Biochemist: The target is a Sel1 repeat family protein from Acidithiobacillus.

Target sequence: MTPSDDASLLVCAQTAALLTGKTDRTIINWLESGAIKGKTVPAGHLPRGQTWKIDLSSMAEHIPTELTGEFMESVQKAEAGDARETTNVATYFSMSGADKIAVSWFELAAKRGDADAMNWLWDSYYHGYGVEPDFAVAIQWLGKAAKQGSMMAQSTVESLRKIDAVLREQQKDEHHDILEDIKRLANMNHIPSQGRPRGVQ

Starting minibinder: MEDEELEILEEIFGFLIVLLMNKDHFSKEDAKEAVEKRKEELEKHKDKMDDIQGKFLAKRIEKAIDELKEMI

A model of the two together, with the target as the first chain:
């Protein structure tokens, strides 16, 4: 890989559509009008024998995140199919406030097997980042993320199991001490428990 | 080394989300204390994140803290 490839990174039309939040048809219309730069390359396996390669930098005004070297490197690797780098692309968009585009990239990364992307889809559907909030869809993603090895999702699921156990004990024990629940909650993390004030309730 | 920092943030995030989902089961004062402790821990570690995944996680933790403060 040479440094000059970062300045002239080429992506396929599908990637260009994902980066801009537009349809493939829109990308092709821009290429044909000259609004963005690209070239056709041989693709003998396709019906037309060729396909577009599009200059990423020529689309800069349509991409709602900064085109840093790190971002473009992640796009290049995601173009090659790297699941983790596909998640990285999504996080750049989300950090820039482009959550709808970010969700599209998280979905692609999840299809490619990245468990952390599945965790971020749980987060997106739970809060409504870039999508309509949907708790049933969110819970499905949480379970999938935990099953596929996301540490964030596994920690969330473990914490939910602990809280459920505490709530069941509350229903069985009429002398339940709310302070014990607070102590259990404080012990669910790495922060050492230090002399907590007594008797809030 | 960086894995240890990321693990700390991952556990903070999971805790805060579960607290948000169950906020009605805790006194507001104790929930505020738990949130403030996690905010302090985040501040100790967030600037040590060099990659985009860790920076994004830190940002989501801040968002969860802000949401909890609004609800508490």
């Amino acid at each position: 890989m040479t440094p000059s490839d970062d300045a002239s990174l080429l992506v396929c039309a599908q990637t260009a559509a994902l980066l801009t939040g537009k349809t493939d048809r829109t990308i092709i219309n821009w290429l044909e009008s000259g609004a963005i730069k690209g070239k056709t390359v041989p693709a003998g396996h396709l019906p037309r024998g060729q396909t577009w390669k599009i200059d990423l930098s020529s689309m800069a005004e349509h991409i709602p995140t900064e085109l840093t070297g790190e971002f473009m490197e992640s796009v290049q690797k995601a173009e090659a199919g790297d699941a983790r780098e596909t998640t990285n692309v999504a996080t750049y968009f989300s950090m820039s406030g482009a959550d709808k585009i970010a969700v599209s990239w998280f979905e692609l990364a999840a299809k490619r097997g990245d468990a952390d992307a599945m965790n971020w889809l749980w987060d997106s559907y739970y809060h409504g980042y870039g999508v309509e909030p949907d708790f049933a869809v969110a819970i499905q993603w949480l379970g999938k993320a935990a099953k596929q090895g996301s540490m964030m999702a596994q920690s969330t699921v473990e914490s939910l199991r602990k809280i459920d156990a505490v709530l069941r004990e509350q229903q069985k024990d009429e002398h339940h001490d709310i302070l014990e629940d607070i102590k259990r909650l404080a012990n669910m993390n790495h922060i050492p428990s230090q002399g907590r004030p007594r008797g809030v309730q | 080394m960086e894995d240890e920092e990321l693990e700390i943030l991952e556990e903070i995030f999971g805790f805060l989300i579960v607290l948000l989902m169950n906020k009605d089961h805790f006194s507001k004062e104790d929930a505020k204390e738990a949130v403030e402790k996690r905010k302090e821990e985040l501040e100790k570690h967030k600037d040590k994140m060099d990659d985009i995944q860790g920076k994004f996680l830190a940002k989501r933790i801040e968002k969860a803290i802000d949401e909890l403060k609004e609800m508490i």

Structural biologist: All the structures and effects we discuss come from prediction, not measurement.

Biochemist: What does E10Q/F13Y/F26V/F56L do to the binder?

Structural biologist: Computed binding goes up, making this mutant the baseline. In a shifted pose, Tyr13 hydrogen-bonds to target Asp123, which phenylalanine's side chain cannot do. Gln10 adds target Met151, while Leu56 loses target Phe106 but keeps Thr91, Ser94, Met95 and Trp120. Val26 makes no lasting contact. No substitution can be credited alone.

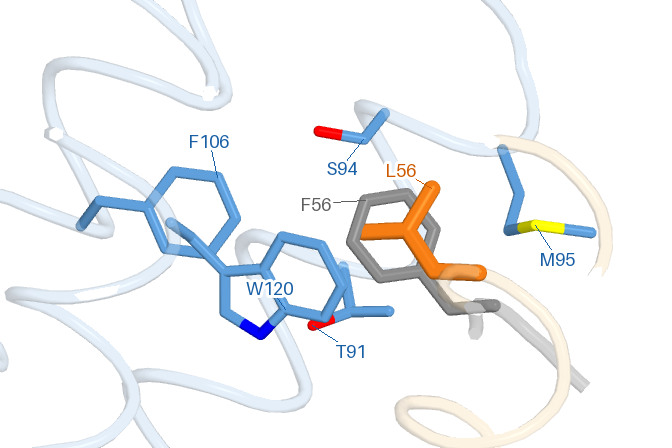
F56L is shown with target Thr91, Met95, Phe106 and Trp120, the old side chain gray, the new orange and target residues blue. In every panel, a dashed line is a polar contact in that particular model; the text goes by what most predictions agree on, which may be fewer bonds.

Biochemist: And E11V/L56I?

Structural biologist: It is predicted to be deleterious. Ile56 keeps leucine's partners and position 11 still only grazes target Ser155. Isoleucine's branching may fit less well, though the contacts give no clear explanation.

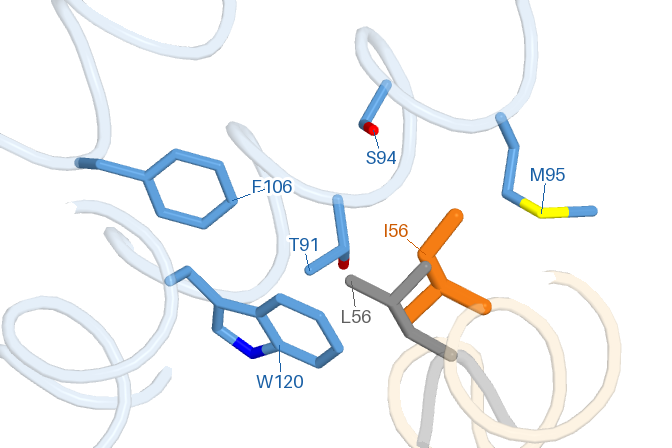
L56I is shown with target Thr91, Ser94, Met95 and Trp120.

Biochemist: What about Q53D/L57M, in the third helix?

Structural biologist: Predicted affinity falls sharply. The pose moves, and Gln53's hydrogen bonds to target Asn88 and Trp120 disappear. Asp53 pairs with target Arg84 but sits near Asp116, where repulsion may outweigh the gain. Met57 keeps target Trp120 and adds Met152.

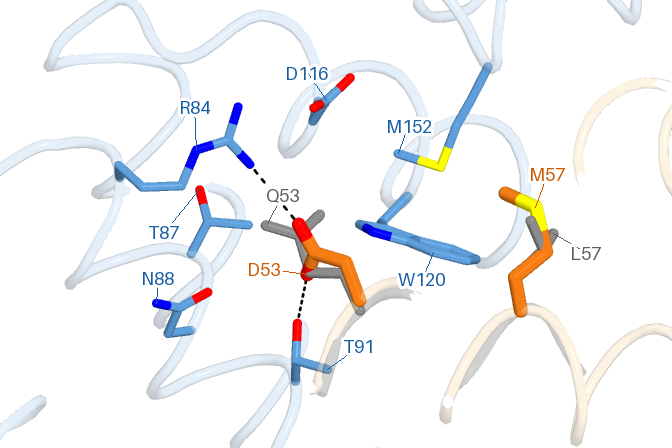
Q53D/L57M is shown with target Arg84, Asn88, Asp116, Trp120 and Met152.

Biochemist: How does I52V/K55R/L56E/R60Y fare?

Structural biologist: It is predicted to be very damaging, and the binder cannot be placed reliably. Plausibly, Glu56 brings charge to a largely nonpolar patch, while Tyr60 cannot replace arginine's salt bridge to target Asp123.

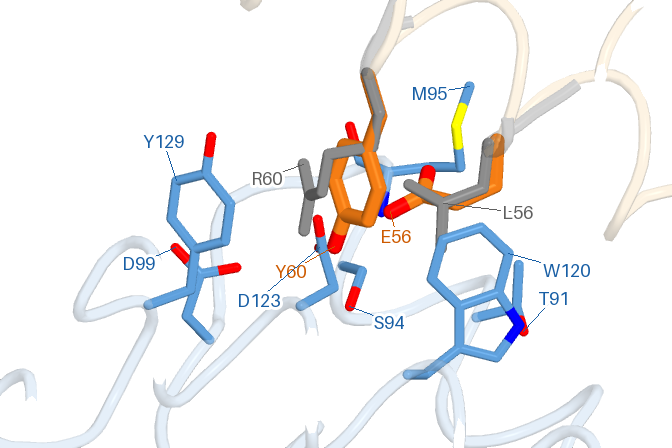
L56E/R60Y is laid onto the earlier pose, beside target Met95, Trp120, Asp123 and Tyr129.

Biochemist: And H25Y/R60M?

Structural biologist: The predicted effect is negative. Tyr25 reaches target Glu174 and His175, where histidine had no stable partner. Met60 lies against target Trp120 but gives up Tyr129 and the Asp123 salt bridge, perhaps the greater cost.

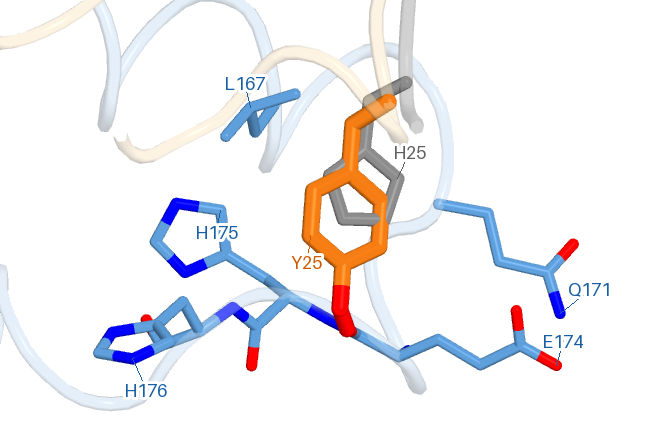
H25Y is shown with target Leu167, Glu174 and His175.

Biochemist: What happens with K59R/E67V?

Structural biologist: It is predicted to be neutral, so the baseline stays. Arg59 still rests on target Met95, without lysine's hydrogen bond to its backbone, and Glu67 was only brushing target His127. Neither lost contact seems essential.

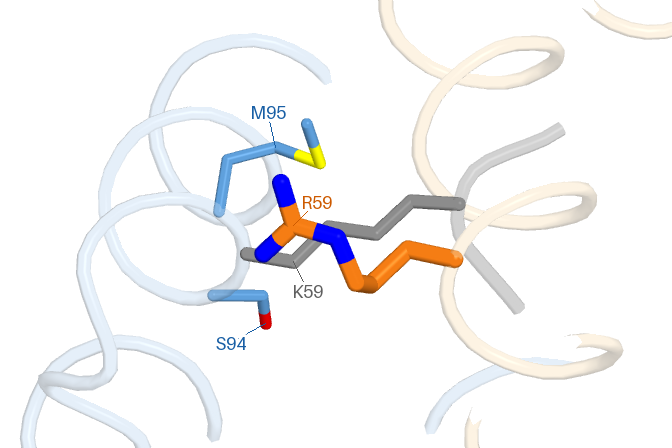
K59R is shown with target Ser94 and Met95.

Biochemist: And L57F/R60K?

Structural biologist: Computed binding goes down. Lys60 preserves the salt bridge to target Asp123 but trades Tyr129 for Trp120, and Phe57 adds target Met152. Arginine's broad, flat tip may matter beyond its charge, or phenylalanine may be too bulky.

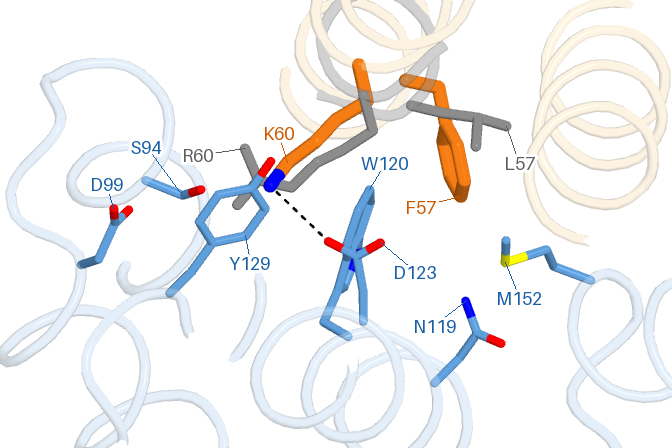
L57F/R60K is shown with target Trp120, Asp123, Tyr129 and Met152.

Biochemist: What does L57Q/E67F give?

Structural biologist: Predicted affinity drops steeply, with no dependable pose. Since position 67 tolerated valine, I suspect Gln57, a polar amide replacing the leucine against target Trp120.

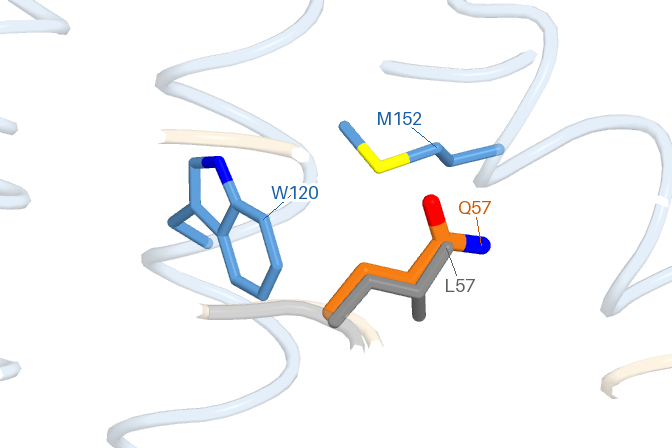
L57Q is shown with target Trp120 and Met152.

Biochemist: How about E11D/M21F/K59Q/R60F?

Structural biologist: The predicted effect is strongly negative. Phe21 adds target Trp122 to methionine's partners, Tyr126, Phe135 and Leu160. Asp11 stays peripheral, and Gln59 loses the backbone hydrogen bond. Phe60 touches target Asp123 but cannot pair with its charge, a possible cause.

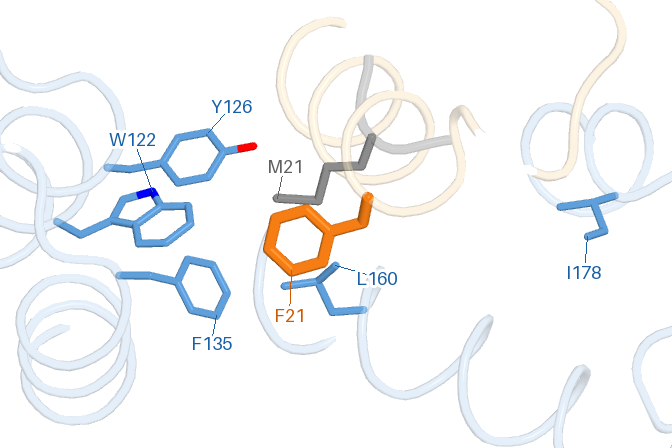
M21F is shown with target Trp122, Tyr126, Phe135 and Leu160.

Biochemist: And Y13R/K55L/R60N/K63A?

Structural biologist: Computed binding goes down a long way. The pose shifts, with Arg13 taking over the salt bridge to target Asp123 and Asn60 hydrogen-bonding there. Asn60 and Ala63 largely let go of target Tyr129, while Leu55 remains marginal. Relocating the charge apparently does not compensate.

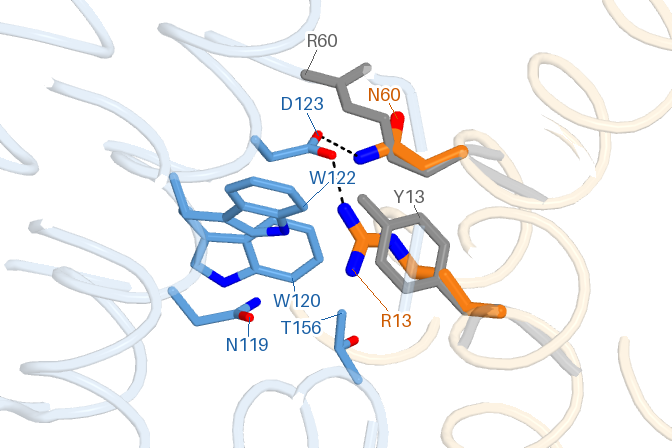
Y13R/R60N is shown with target Trp120, Trp122 and Asp123, the old binder laid onto the new pose.

Biochemist: What comes of I17L/V18T/L56V/K59R?

Structural biologist: It is predicted to be damaging. Leu17 adds target Tyr126, and Arg59 keeps lysine's contacts. The shorter Val56 loses target Ser94, and Thr18 puts a hydroxyl near target Leu160 and Ile163. Either could weaken nonpolar packing.

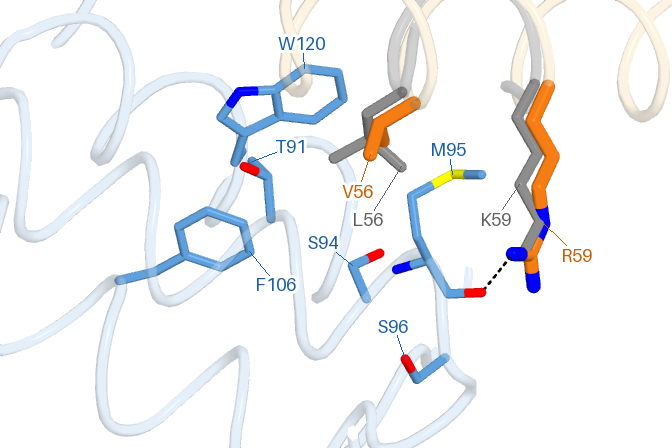
L56V/K59R is shown with target Thr91, Ser94, Met95 and Trp120.

Biochemist: And E11P/F15M/L56Q/R60A?

Structural biologist: Predicted affinity falls. Gln56 hydrogen-bonds to target Ser94, and Met15's backbone to target Ser159, but Ala60 loses target Asp123 and Tyr129. Pro11 may also strain the first helix.

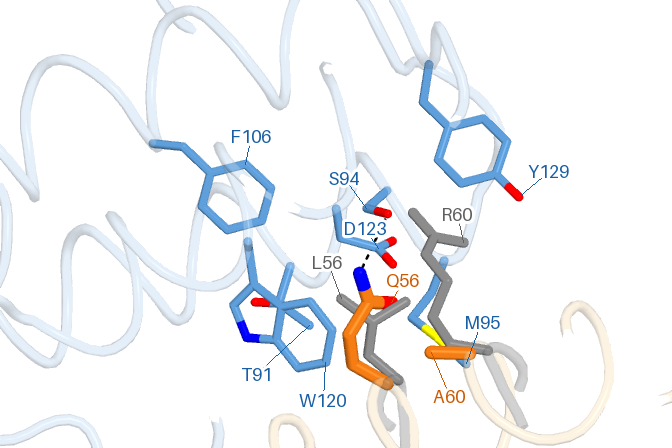
L56Q/R60A is shown with target Ser94, Trp120, Asp123 and Tyr129.

Biochemist: What about V18A/E67K?

Structural biologist: This mutant is predicted to be beneficial and becomes the baseline. Ala18 keeps valine's target partners, Ser159, Leu160 and Ile163, and binder Asn22 gains contact with Ile163. Lys67 has no consistent partner here. Alanine may let the helix settle closer, but the substitutions are not separated.

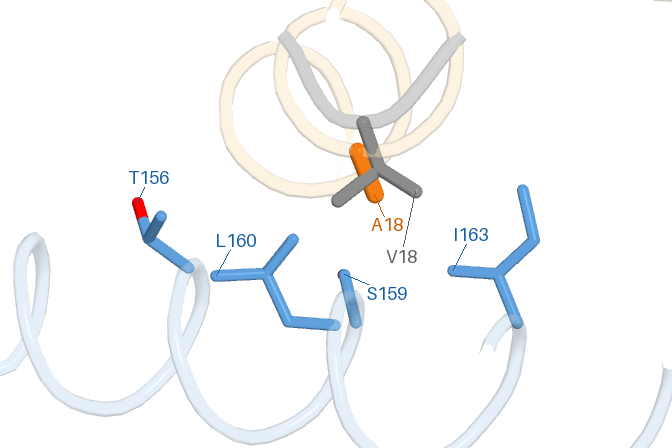
V18A is shown with target Ser159, Leu160 and Ile163.

Biochemist: How does Q10N/I52M/L56I/R60E compare?

Structural biologist: It is predicted to be highly deleterious. The pose changes, Met52 loses target Asn88, and Ile56 loses target Ser94, while Asn10 keeps its partners. Glu60 replaces the salt bridge with a negative charge beside target Asp123, so repulsion is a likely contributor.

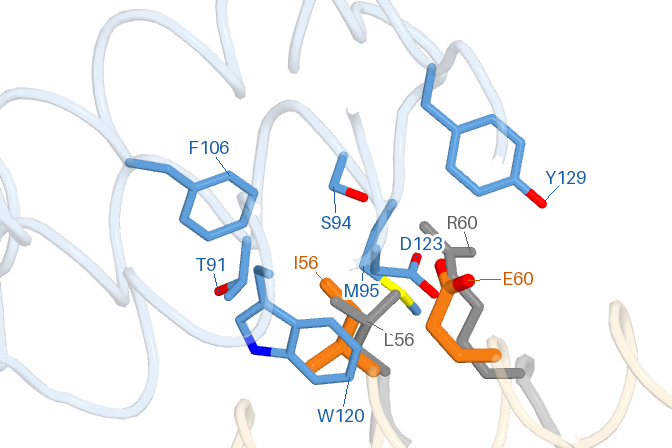
L56I/R60E is shown with target Ser94, Trp120, Asp123 and Tyr129.

Biochemist: And I17S/S27P?

Structural biologist: Predicted affinity rises, and this becomes the baseline. Ser17 gives up most of isoleucine's contact with target Trp122. Binder Tyr13 now hydrogen-bonds to that tryptophan instead of His127, and lies against target Trp120 and Met152, so serine may be making room. Pro27 has no lasting target contact but could stiffen its loop.

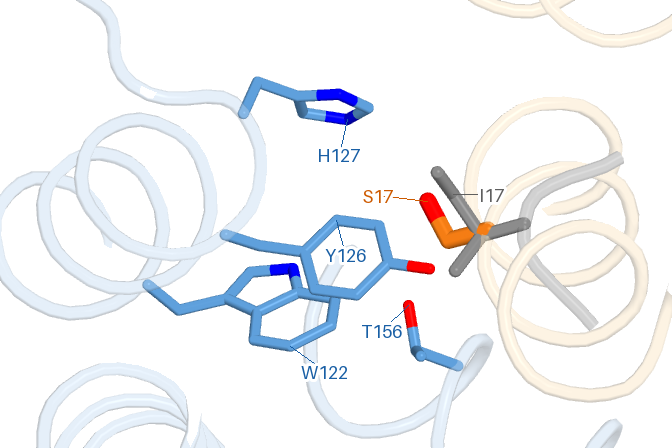
I17S is shown with target Trp122, His127 and Thr156.

Biochemist: What does Y13V/G14Y/M21F/K59Y do?

Structural biologist: Computed binding goes down markedly. Val13 loses all of tyrosine's contacts, Phe21 keeps only target Tyr126, and Tyr59 loses the backbone hydrogen bond. The first helix shifts toward target Ile182 and Ala186, perhaps because Tyr14 cannot fit where glycine faced the target.

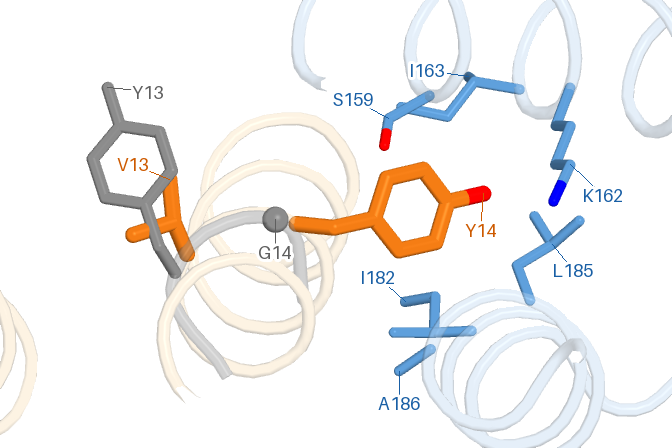
Y13V/G14Y is shown with target Ser159, Ile182 and Ala186, the old binder laid onto the new pose.

Biochemist: Which design is best overall?

Structural biologist: The one carrying E10Q/F13Y/I17S/V18A/F26V/S27P/F56L/E67K. Its predicted binding is far above the start's, with a confidently modelled interface.

Final sequence: MEDEELEILQEIYGFLSALLMNKDHVPKEDAKEAVEKRKEELEKHKDKMDDIQGKLLAKRIEKAIDKLKEMI

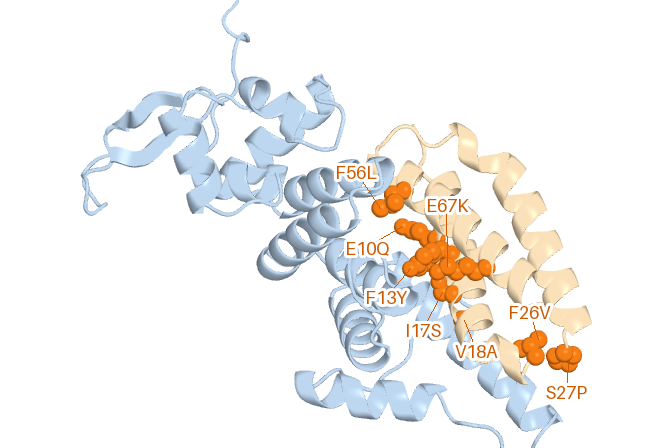
The final complex shows the target pale blue, the binder pale orange and side chains differing from the start as orange spheres.

Biochemist: So what does this target want from a binder?

Structural biologist: The predictions favor two contacting helices, though every mutant combines substitutions, so individual preferences are inferred. On the first helix, they favor Tyr13 hydrogen-bonding to target Trp122 and Asp123, small residues at 14, 17 and 18, and Met21 against target Trp122, Tyr126, Phe135 and Leu160.

On the third, they favor nonpolar Ile52, Leu56 and Leu57 across target Thr91, Met95 and Trp120, with Gln53 hydrogen-bonding to target Asn88. Arg60 pairs with target Asp99 and Asp123 and rests on Tyr129; every mutant replacing it fares worse. Positions 59 and 67 look more forgiving. The predictions argue against acidic residues at 53, 56 or 60, polar replacements for the two leucines, and bulk at 14.